The target is a DUF6894 domain-containing protein from Rhizobiaceae.

Target sequence: MPHFYFNLVDHEGFSGGEEAYAFPDVATALVEAEIVLAEMALDGLPQGPLGRLEVEVLDEARVCVGKVSLELRRQIFP

Starting nanobody, numbered sequentially along the chain: QVQLVESGGGLVQAGGSLRLSCTASGYTVSEYTQAWYRQAPGKERELVAAIETDGDINYADSVKGRFTISRDNTKNTVSLQMDSLKPEDTAVYYCNASRKVKRLGLSRHFWGQGTQVTVSS

Folding the sequences together gives this model.
Amino acid sequence: MPHFYFNLVDHEGFSGGEEAYAFPDVATALVEAEIVLAEMALDGLPQGPLGRLEVEVLDEARVCVGKVSLELRRQIFP
Amino acid sequence: QVQLVESGGGLVQAGGSLRLSCTASGYTVSEYTQAWYRQAPGKERELVAAIETDGDINYADSVKGRFTISRDNTKNTVSLQMDSLKPEDTAVYYCNASRKVKRLGLSRHFWGQGTQVTVSS
Repeated sequence: MPHFYFNLVDHEGFSGGEEAYAFPDVATALVEAEIVLAEMALDGLPQGPLGRLEVEVLDEARVCVGKVSLELRRQIFP
Repeated sequence: QVQLVESGGGLVQAGGSLRLSCTASGYTVSEYTQAWYRQAPGKERELVAAIETDGDINYADSVKGRFTISRDNTKNTVSLQMDSLKPEDTAVYYCNASRKVKRLGLSRHFWGQGTQVTVSS
């Protein structure tokens, strides 16, 4: 079963996990990353000029094989 | 929205003392792990001291006995008392708040802008 690493990226920088996790494929790993992304959004929505939250999925060679992201757009109408 | 603002940095003679303060907004300091990190020019950012949500405290070996981390829940601040300062303590000091993401064993970090500490010989 292939192993994947995950990086959390926010407006202040990112933190990467040291541990690999086993998933059947990249698509399954991305579903898990989406759940992590939702958890990040609960802690704080994206702000500032970067304006996004991201979770990156890396393979065993630390090569990015997928990512999920959120952007917040706010519009105030007169 | 989590925001951290450091203060108290400056220039000090070796053997002197400084007290850094970090004012938090958008969260209560007891709800997150609070930490101070430092980064000297050309080096990686390193942990200096941390206080967990349950109150457990950890120090880097290089600062044990000289530095004291504390938090004040009523003022929503975290402080780092730095005594017996050495030139090697010269760095930008960053306030940090972190919380474990429930899945995959990861932590989310929030950072202040940093405050310069310079220790002259």

All structures and binding effects described here are computed, and only experiments could confirm them.

The first mutant changes binder leucine 104 to arginine and arginine 108 to tryptophan, both in CDR3. The starting design has no reliable modelled position on the target, so neither residue has known partners. Swap in this pair and the nanobody ends up a weaker predicted binder than its parent, the best design so far. The mutant cannot be placed reliably either, leaving no contacts to explain the decline.

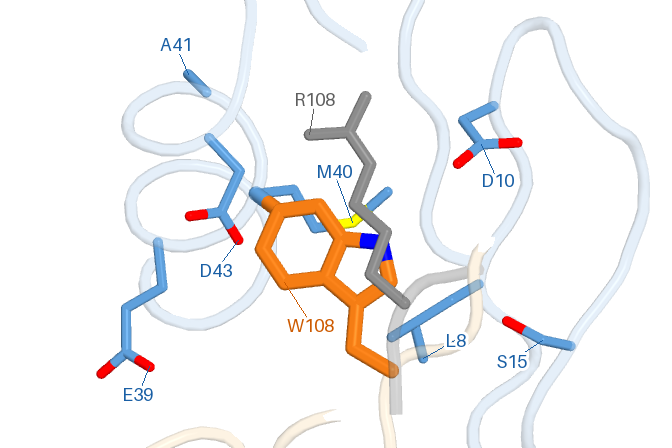
Arginine 108 to tryptophan near target Leu8, Met40 and Asp43, with the old side chain gray, the new one orange and target residues blue. The close-ups each come from a single predicted structure, whose polar contacts are dashed; the description keeps to bonds found in a majority of the models.

The next mutant changes arginine 108 to leucine and histidine 109 to tyrosine, again with no established contacts. With these in place, the target is predicted to be engaged less well than by the parent. The binding arrangement stays uncertain, and the two effects cannot be separated.

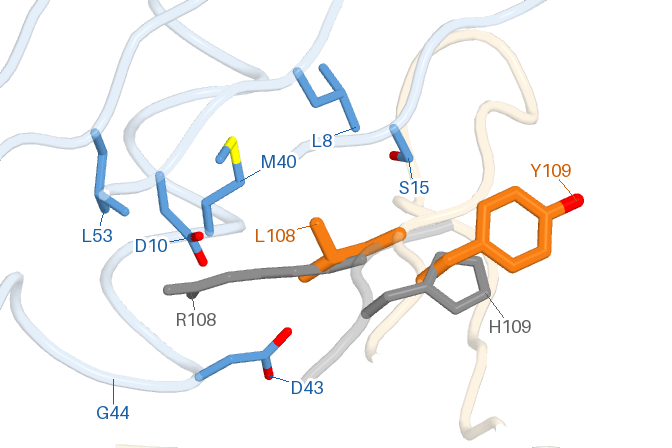
Arginine 108 to leucine and histidine 109 to tyrosine, with target Leu8, Ser15, Met40 and Asp43.

Arginine 99 to leucine removes a positive charge, with no assigned partner, near the start of CDR3. The prediction is that this does essentially nothing to binding. Leu99 only grazes target Asp43, whose carboxylate has little to gain from a hydrocarbon neighbor.

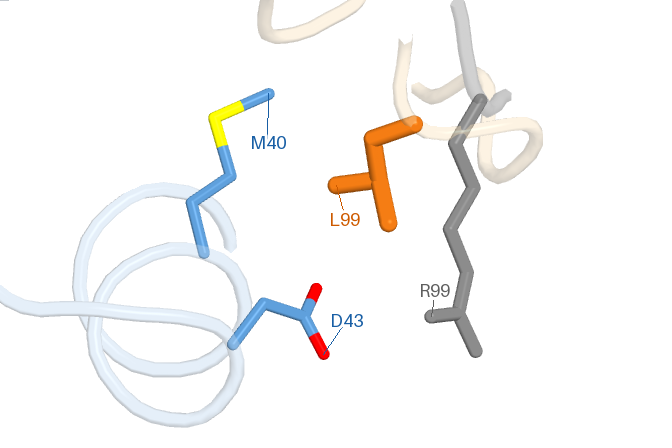
Arginine 99 to leucine, with target Met40 and Asp43.

Valine 101 to serine replaces a branched, nonpolar CDR3 side chain, also without known contacts, with a small polar one. For this mutation, predicted binding gets much better. The nanobody now takes up a defined position, and Ser101 hydrogen bonds to Glu39 on the target's helix. A compact hydroxyl-bearing group probably suits this acidic spot and lets the loop settle. This mutant becomes the parent.

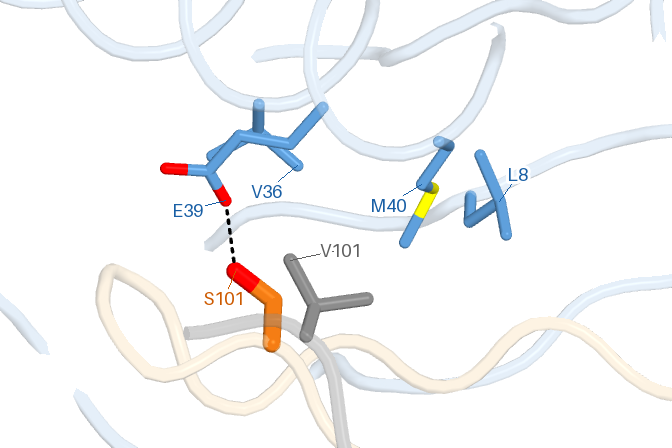
Valine 101 to serine, with target Leu8, Val36, Glu39 and Met40.

Arginine 103 to leucine is paired with glycine 105 to aspartate. In the parent, Arg103 forms salt bridges with target Glu32 and Glu39 and rests on Ile35 and Val36, while Gly105 just brushes target Tyr21. Computationally, the double mutant binds unfavorably compared with the parent. Leu103 keeps the nonpolar contacts but cannot form salt bridges. Asp105 makes a backbone hydrogen bond to Tyr21, yet sits near the like charge of target Glu19. Either lost attraction or added repulsion could be responsible.

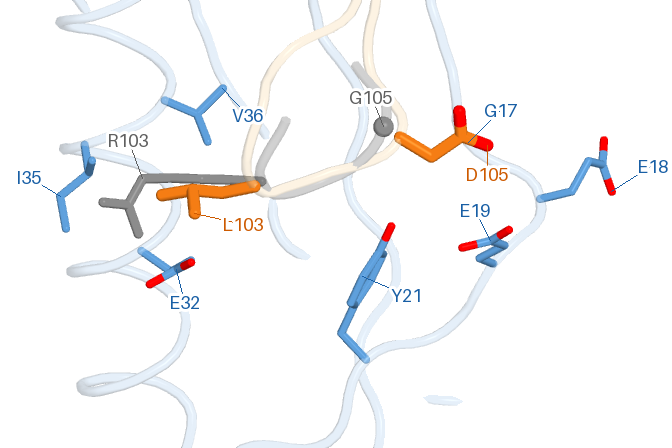
Arginine 103 to leucine and glycine 105 to aspartate, with target Glu19, Tyr21, Glu32, Ile35 and Val36.

Leucine 106 to isoleucine moves the branch point of a side chain lying against target strand residues Phe6, Asn7, Leu8 and Val55. Make this swap and the predicted binding ends up much like the parent's. Ile106 keeps Phe6 and Val55 and trades the others for Val36 and Met40, apparently an even exchange within a hydrophobic patch. The bond from binder Ser101 to target Glu39 disappears without evident cost, so that bond alone may not explain serine's value.

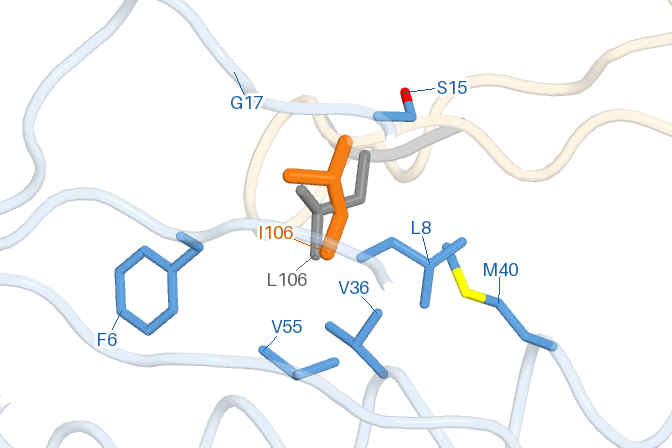
Leucine 106 to isoleucine, with target Phe6, Leu8, Val36, Met40 and Val55.

Histidine 109 to glutamine alters a CDR3 residue that has no lasting contact with the target. With glutamine in place, the target is engaged about as well as by the parent in the model. Gln109 makes only a glancing contact with target Glu12, which suggests a position peripheral to the interface.

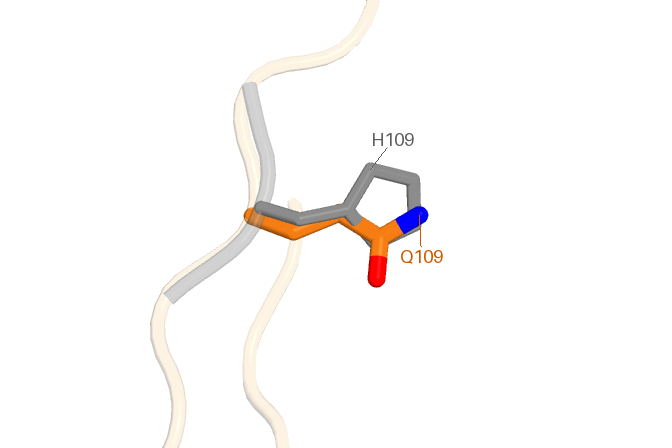
Histidine 109 to glutamine, with no target residue near enough to be drawn.

Serine 101 to methionine comes with arginine 103 to asparagine. The serine hydrogen bonds to target Glu39, and the arginine pairs with Glu32 and Glu39 while lying over Ile35 and Val36. The prediction is reduced binding. Met101 leans on target Leu8, Glu39 and Met40, and Asn103 touches Ile35 and hydrogen bonds to Glu39. These contacts seem not to make up for the lost hydroxyl and charge, although neither mutation can be singled out.

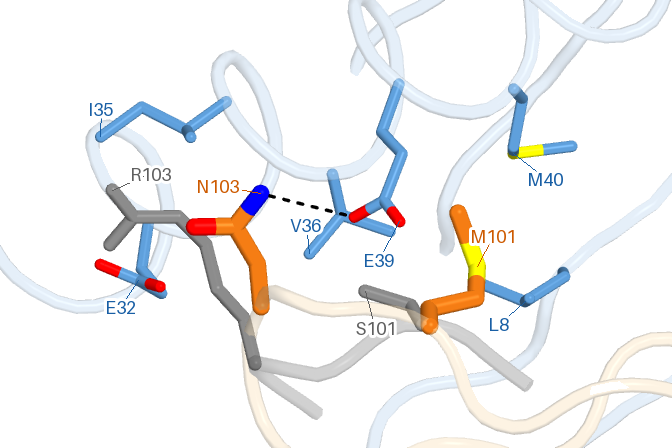
Serine 101 to methionine and arginine 103 to asparagine, with target Leu8, Glu32, Ile35, Glu39 and Met40.

Another mutant combines serine 101 to alanine with leucine 106 to tryptophan, altering the hydrogen bond partner of target Glu39 and the side chain that covers Phe6, Asn7, Leu8 and Val55. In this case, predicted binding gets worse. Ala101 hardly reaches Glu39 or Met40. Trp106 spreads across the hydrophobic patch and hydrogen bonds to the Phe6 backbone, but binder Arg108 loses its hold on target Leu8 and Leu53. The large ring may displace its neighbor, or the missing hydroxyl may be the cause.

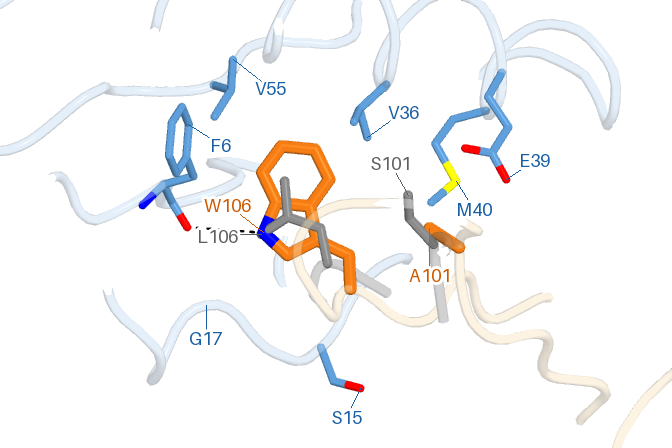
Serine 101 to alanine and leucine 106 to tryptophan, with target Phe6, Val36, Glu39, Met40 and Val55.

Arginine 99 to tyrosine replaces a residue that, in the present parent, forms a salt bridge with target Asp43. Computationally, the tyrosine mutant binds comparably to the parent. Tyr99 lies against Asp43 and hydrogen bonds to it, so a neutral donor can apparently stand in for the charge. The Ser101 bond to target Glu39 again drops out with no net penalty.

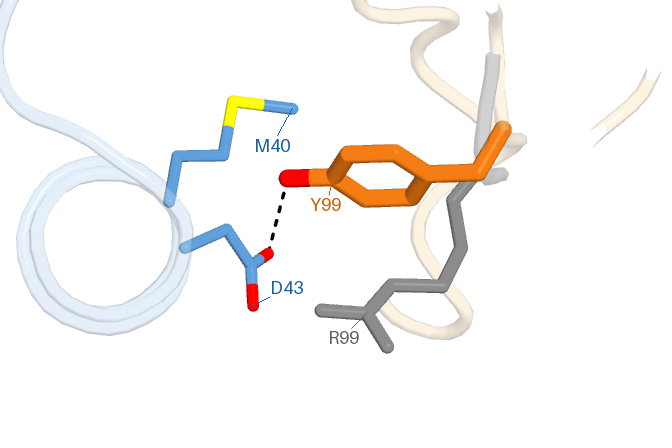
Arginine 99 to tyrosine, with target Met40 and Asp43.

Glycine 105 to aspartate is now combined with leucine 106 to isoleucine. The glycine lightly touches target Tyr21, and the leucine sits on Phe6, Asn7, Leu8 and Val55. Swap in both and the nanobody ends up a stronger predicted binder. Asp105 hydrogen bonds to the backbone of target Glu18 and Glu19, and its own backbone bonds to Tyr21. Ile106 contacts Phe6, Asn7, Leu8 and Val36.

Since isoleucine alone made no difference, aspartate probably supplies the gain: a carboxylate can suit an acidic loop if it faces backbone NH groups. This also casts suspicion on the loss of Arg103 in the earlier Asp105 mutant, though the aspartate sat differently there. Both mutations are carried into the new parent.

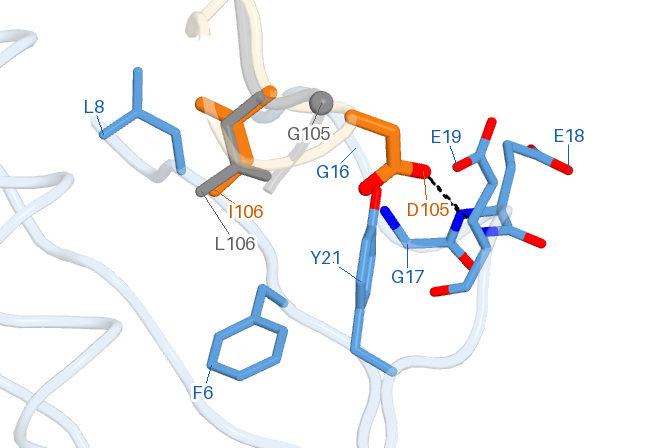
Glycine 105 to aspartate and leucine 106 to isoleucine, with target Phe6, Leu8, Glu18, Glu19 and Tyr21.

Tyrosine 32 to leucine, in the binder's CDR1, replaces a ring that rests on target Asp43 and hydrogen bonds to it. With leucine in place, the target is predicted to be engaged better than by the parent. Leu32 scarcely meets Asp43, while binder Arg99 now lies against that residue. The smaller side chain may leave room for the arginine, but the contacts do not fully explain the gain. This mutant takes over as parent.

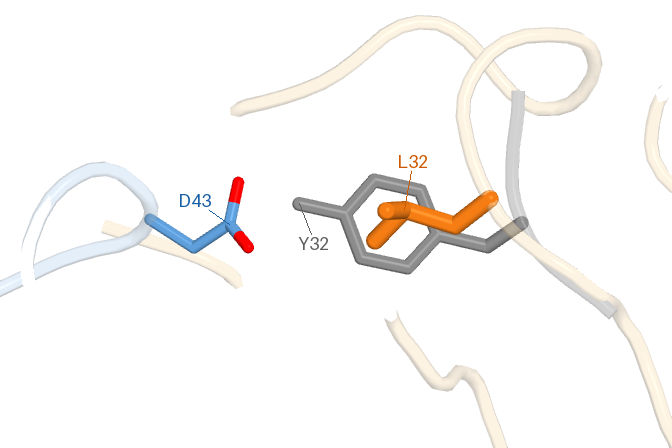
Tyrosine 32 to leucine, with target Asp43.

Glutamine 34 to arginine adds a positive charge at a CDR1 position that makes no consistent target contact. The prediction is no real change in binding. Arg34 finds no steady partner either, suggesting that extra charge does little against this acidic target unless it reaches a carboxylate.

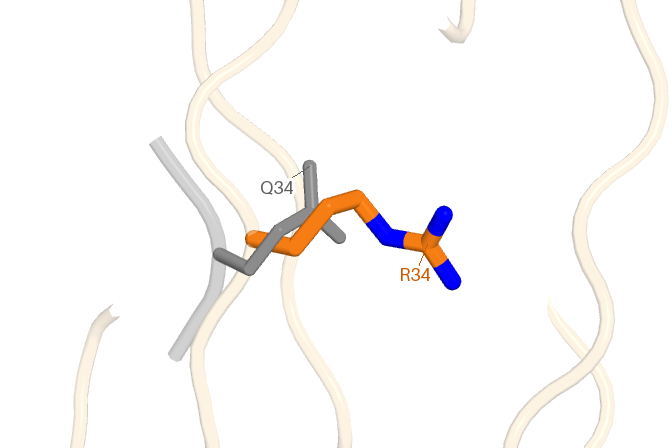
Glutamine 34 to arginine, with no target residue within drawing range.

Leucine 104 to phenylalanine enlarges a CDR3 side chain nestled among target Phe6, Tyr21, Glu32 and Val36. Here, modelled binding gets worse. Phe104 keeps those neighbors and adds Phe23, but binder Ser101 and Lys102 lose their hydrogen bonds to target Glu39, even as Arg103 gains a salt bridge there. The rigid ring may fit only by shifting the loop along the helix.

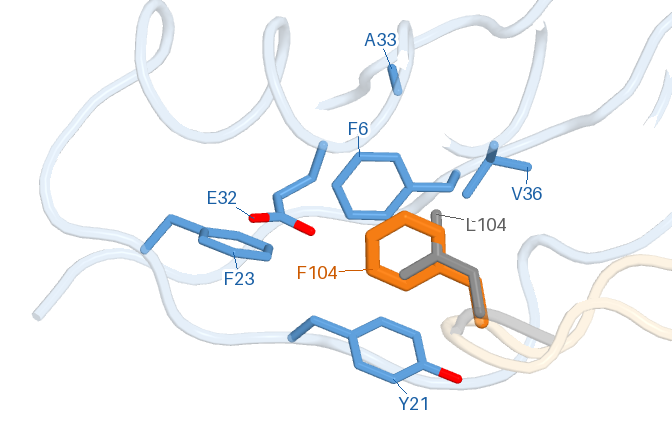
Leucine 104 to phenylalanine, with target Phe6, Tyr21, Phe23, Glu32 and Val36.

Phenylalanine 110 to leucine changes the residue at the end of CDR3 that lies against target Asp43. Computationally, this mutant binds far less favorably than the parent. Leu110 contacts target Phe14 instead, which suggests that the binder has moved. The aromatic ring may support the loop's shape, since its modest direct contact hardly explains so large a loss.

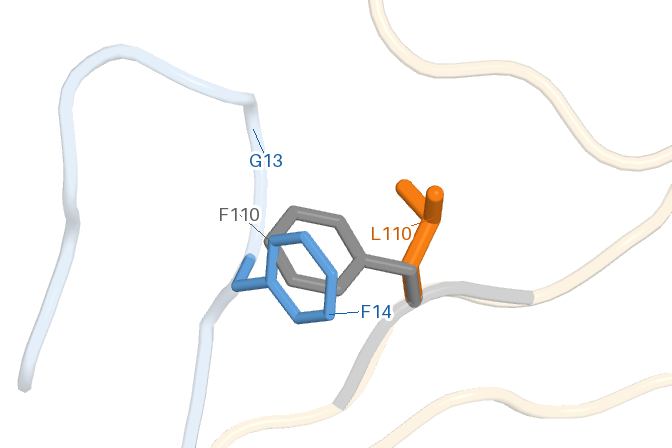
Phenylalanine 110 to leucine, with the old binder overlaid on the new pose and target Gly13 and Phe14 drawn.

Isoleucine 106 to leucine restores the original residue at a position now touching target Phe6, Asn7, Leu8, Val36 and Met40. Swap leucine back in and the nanobody is expected to bind much like the parent. Leu106 keeps the strand contacts and gives up Val36 and Met40 on the helix. Either isomer seems adequate, which supports crediting Asp105 for the earlier joint gain. The parent retains isoleucine.

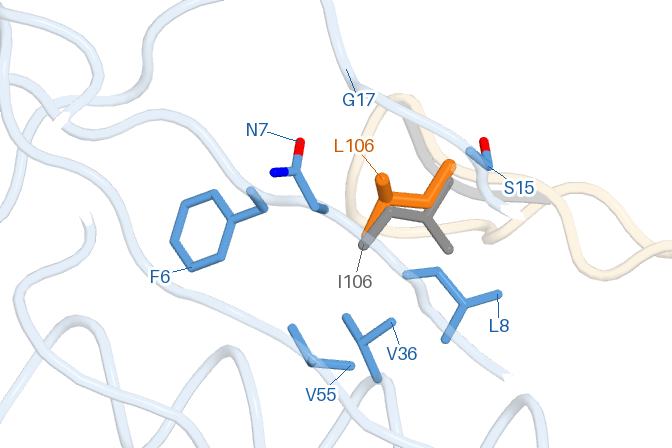
Isoleucine 106 to leucine, with target Phe6, Asn7, Leu8 and Val36.

Serine 101 to lysine puts a long, positive side chain in place of the hydroxyl bonded to target Glu39. With lysine there, the target is predicted to be engaged far worse than by the parent. The model no longer settles on a trustworthy arrangement. Although the charge complements glutamate, lysine is probably too large for this site.

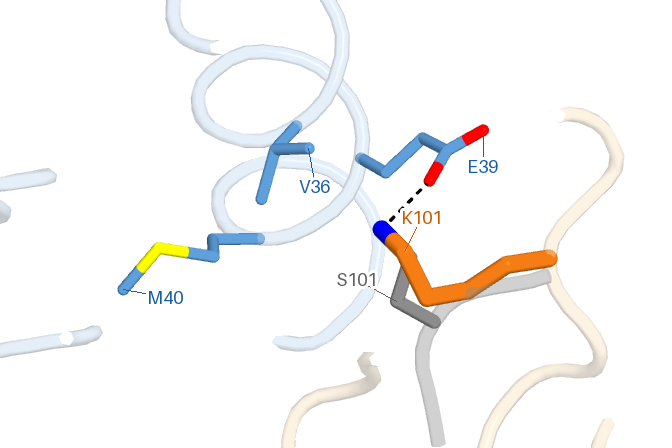
Serine 101 to lysine, with target Val36, Glu39 and Met40.

Serine 101 to glycine removes the side chain that bonds to target Glu39 altogether. The prediction is greatly reduced binding. Gly101 is only in faint contact with Glu39, binder Arg103 leaves target Val36, and Asp105 loses its bonds to the backbone of target Glu18 and Glu19. Glycine's flexibility may loosen the whole loop. Taken together, the variants at 101 suggest that serine contributes size and shape as well as a hydrogen bond.

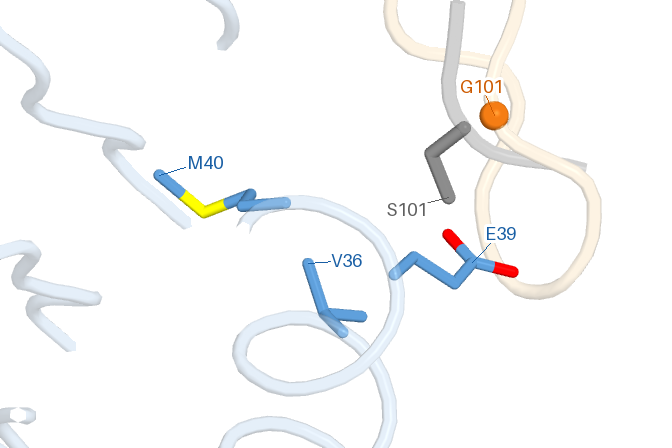
Serine 101 to glycine, with target Val36, Glu39 and Met40.

The best design overall carries tyrosine 32 to leucine, valine 101 to serine, glycine 105 to aspartate and leucine 106 to isoleucine. It is predicted to bind far better than the starting nanobody, although its interface is modelled with only moderate confidence.

Final sequence: QVQLVESGGGLVQAGGSLRLSCTASGYTVSELTQAWYRQAPGKERELVAAIETDGDINYADSVKGRFTISRDNTKNTVSLQMDSLKPEDTAVYYCNASRKSKRLDISRHFWGQGTQVTVSS

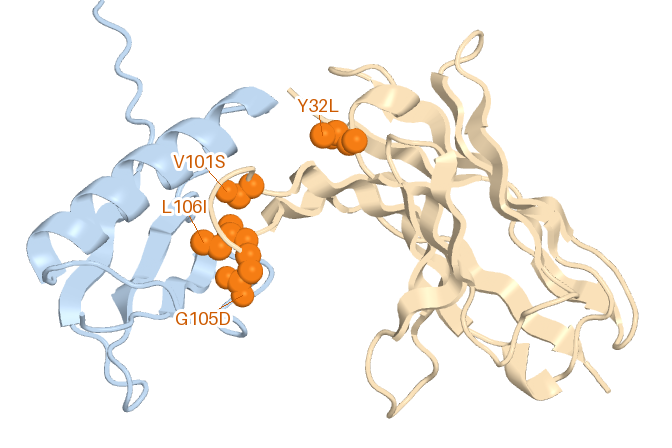
The final complex, with the target pale blue, the binder pale orange and side chains that differ from the start as orange spheres.

Against this target, the predictions favor a CDR3 that covers the hydrophobic patch between strand and helix and meets its acidic rim with well-placed polar groups. Medium-sized aliphatic residues suit the patch: leucine at binder position 104, against target Phe6, Tyr21 and Val36, and isoleucine or leucine at 106, against Phe6 and Leu8. Binder Arg108 lies alongside on target Leu8, Met40 and Leu53, though its contribution is never isolated.

At the rim, the models favor serine at binder position 101 beside target Glu39, and aspartate at 105 facing the backbone of target residues 17 to 19. Arginine at 103, paired with target Glu32, also appears worth keeping. Near target Asp43, they favor binder Phe110, accept arginine or tyrosine at 99, and prefer leucine to tyrosine at 32. The changes to avoid are glycine or lysine at 101, leucine at 110, phenylalanine at 104 and, less certainly, tryptophan at 106 or an uncharged residue at 103.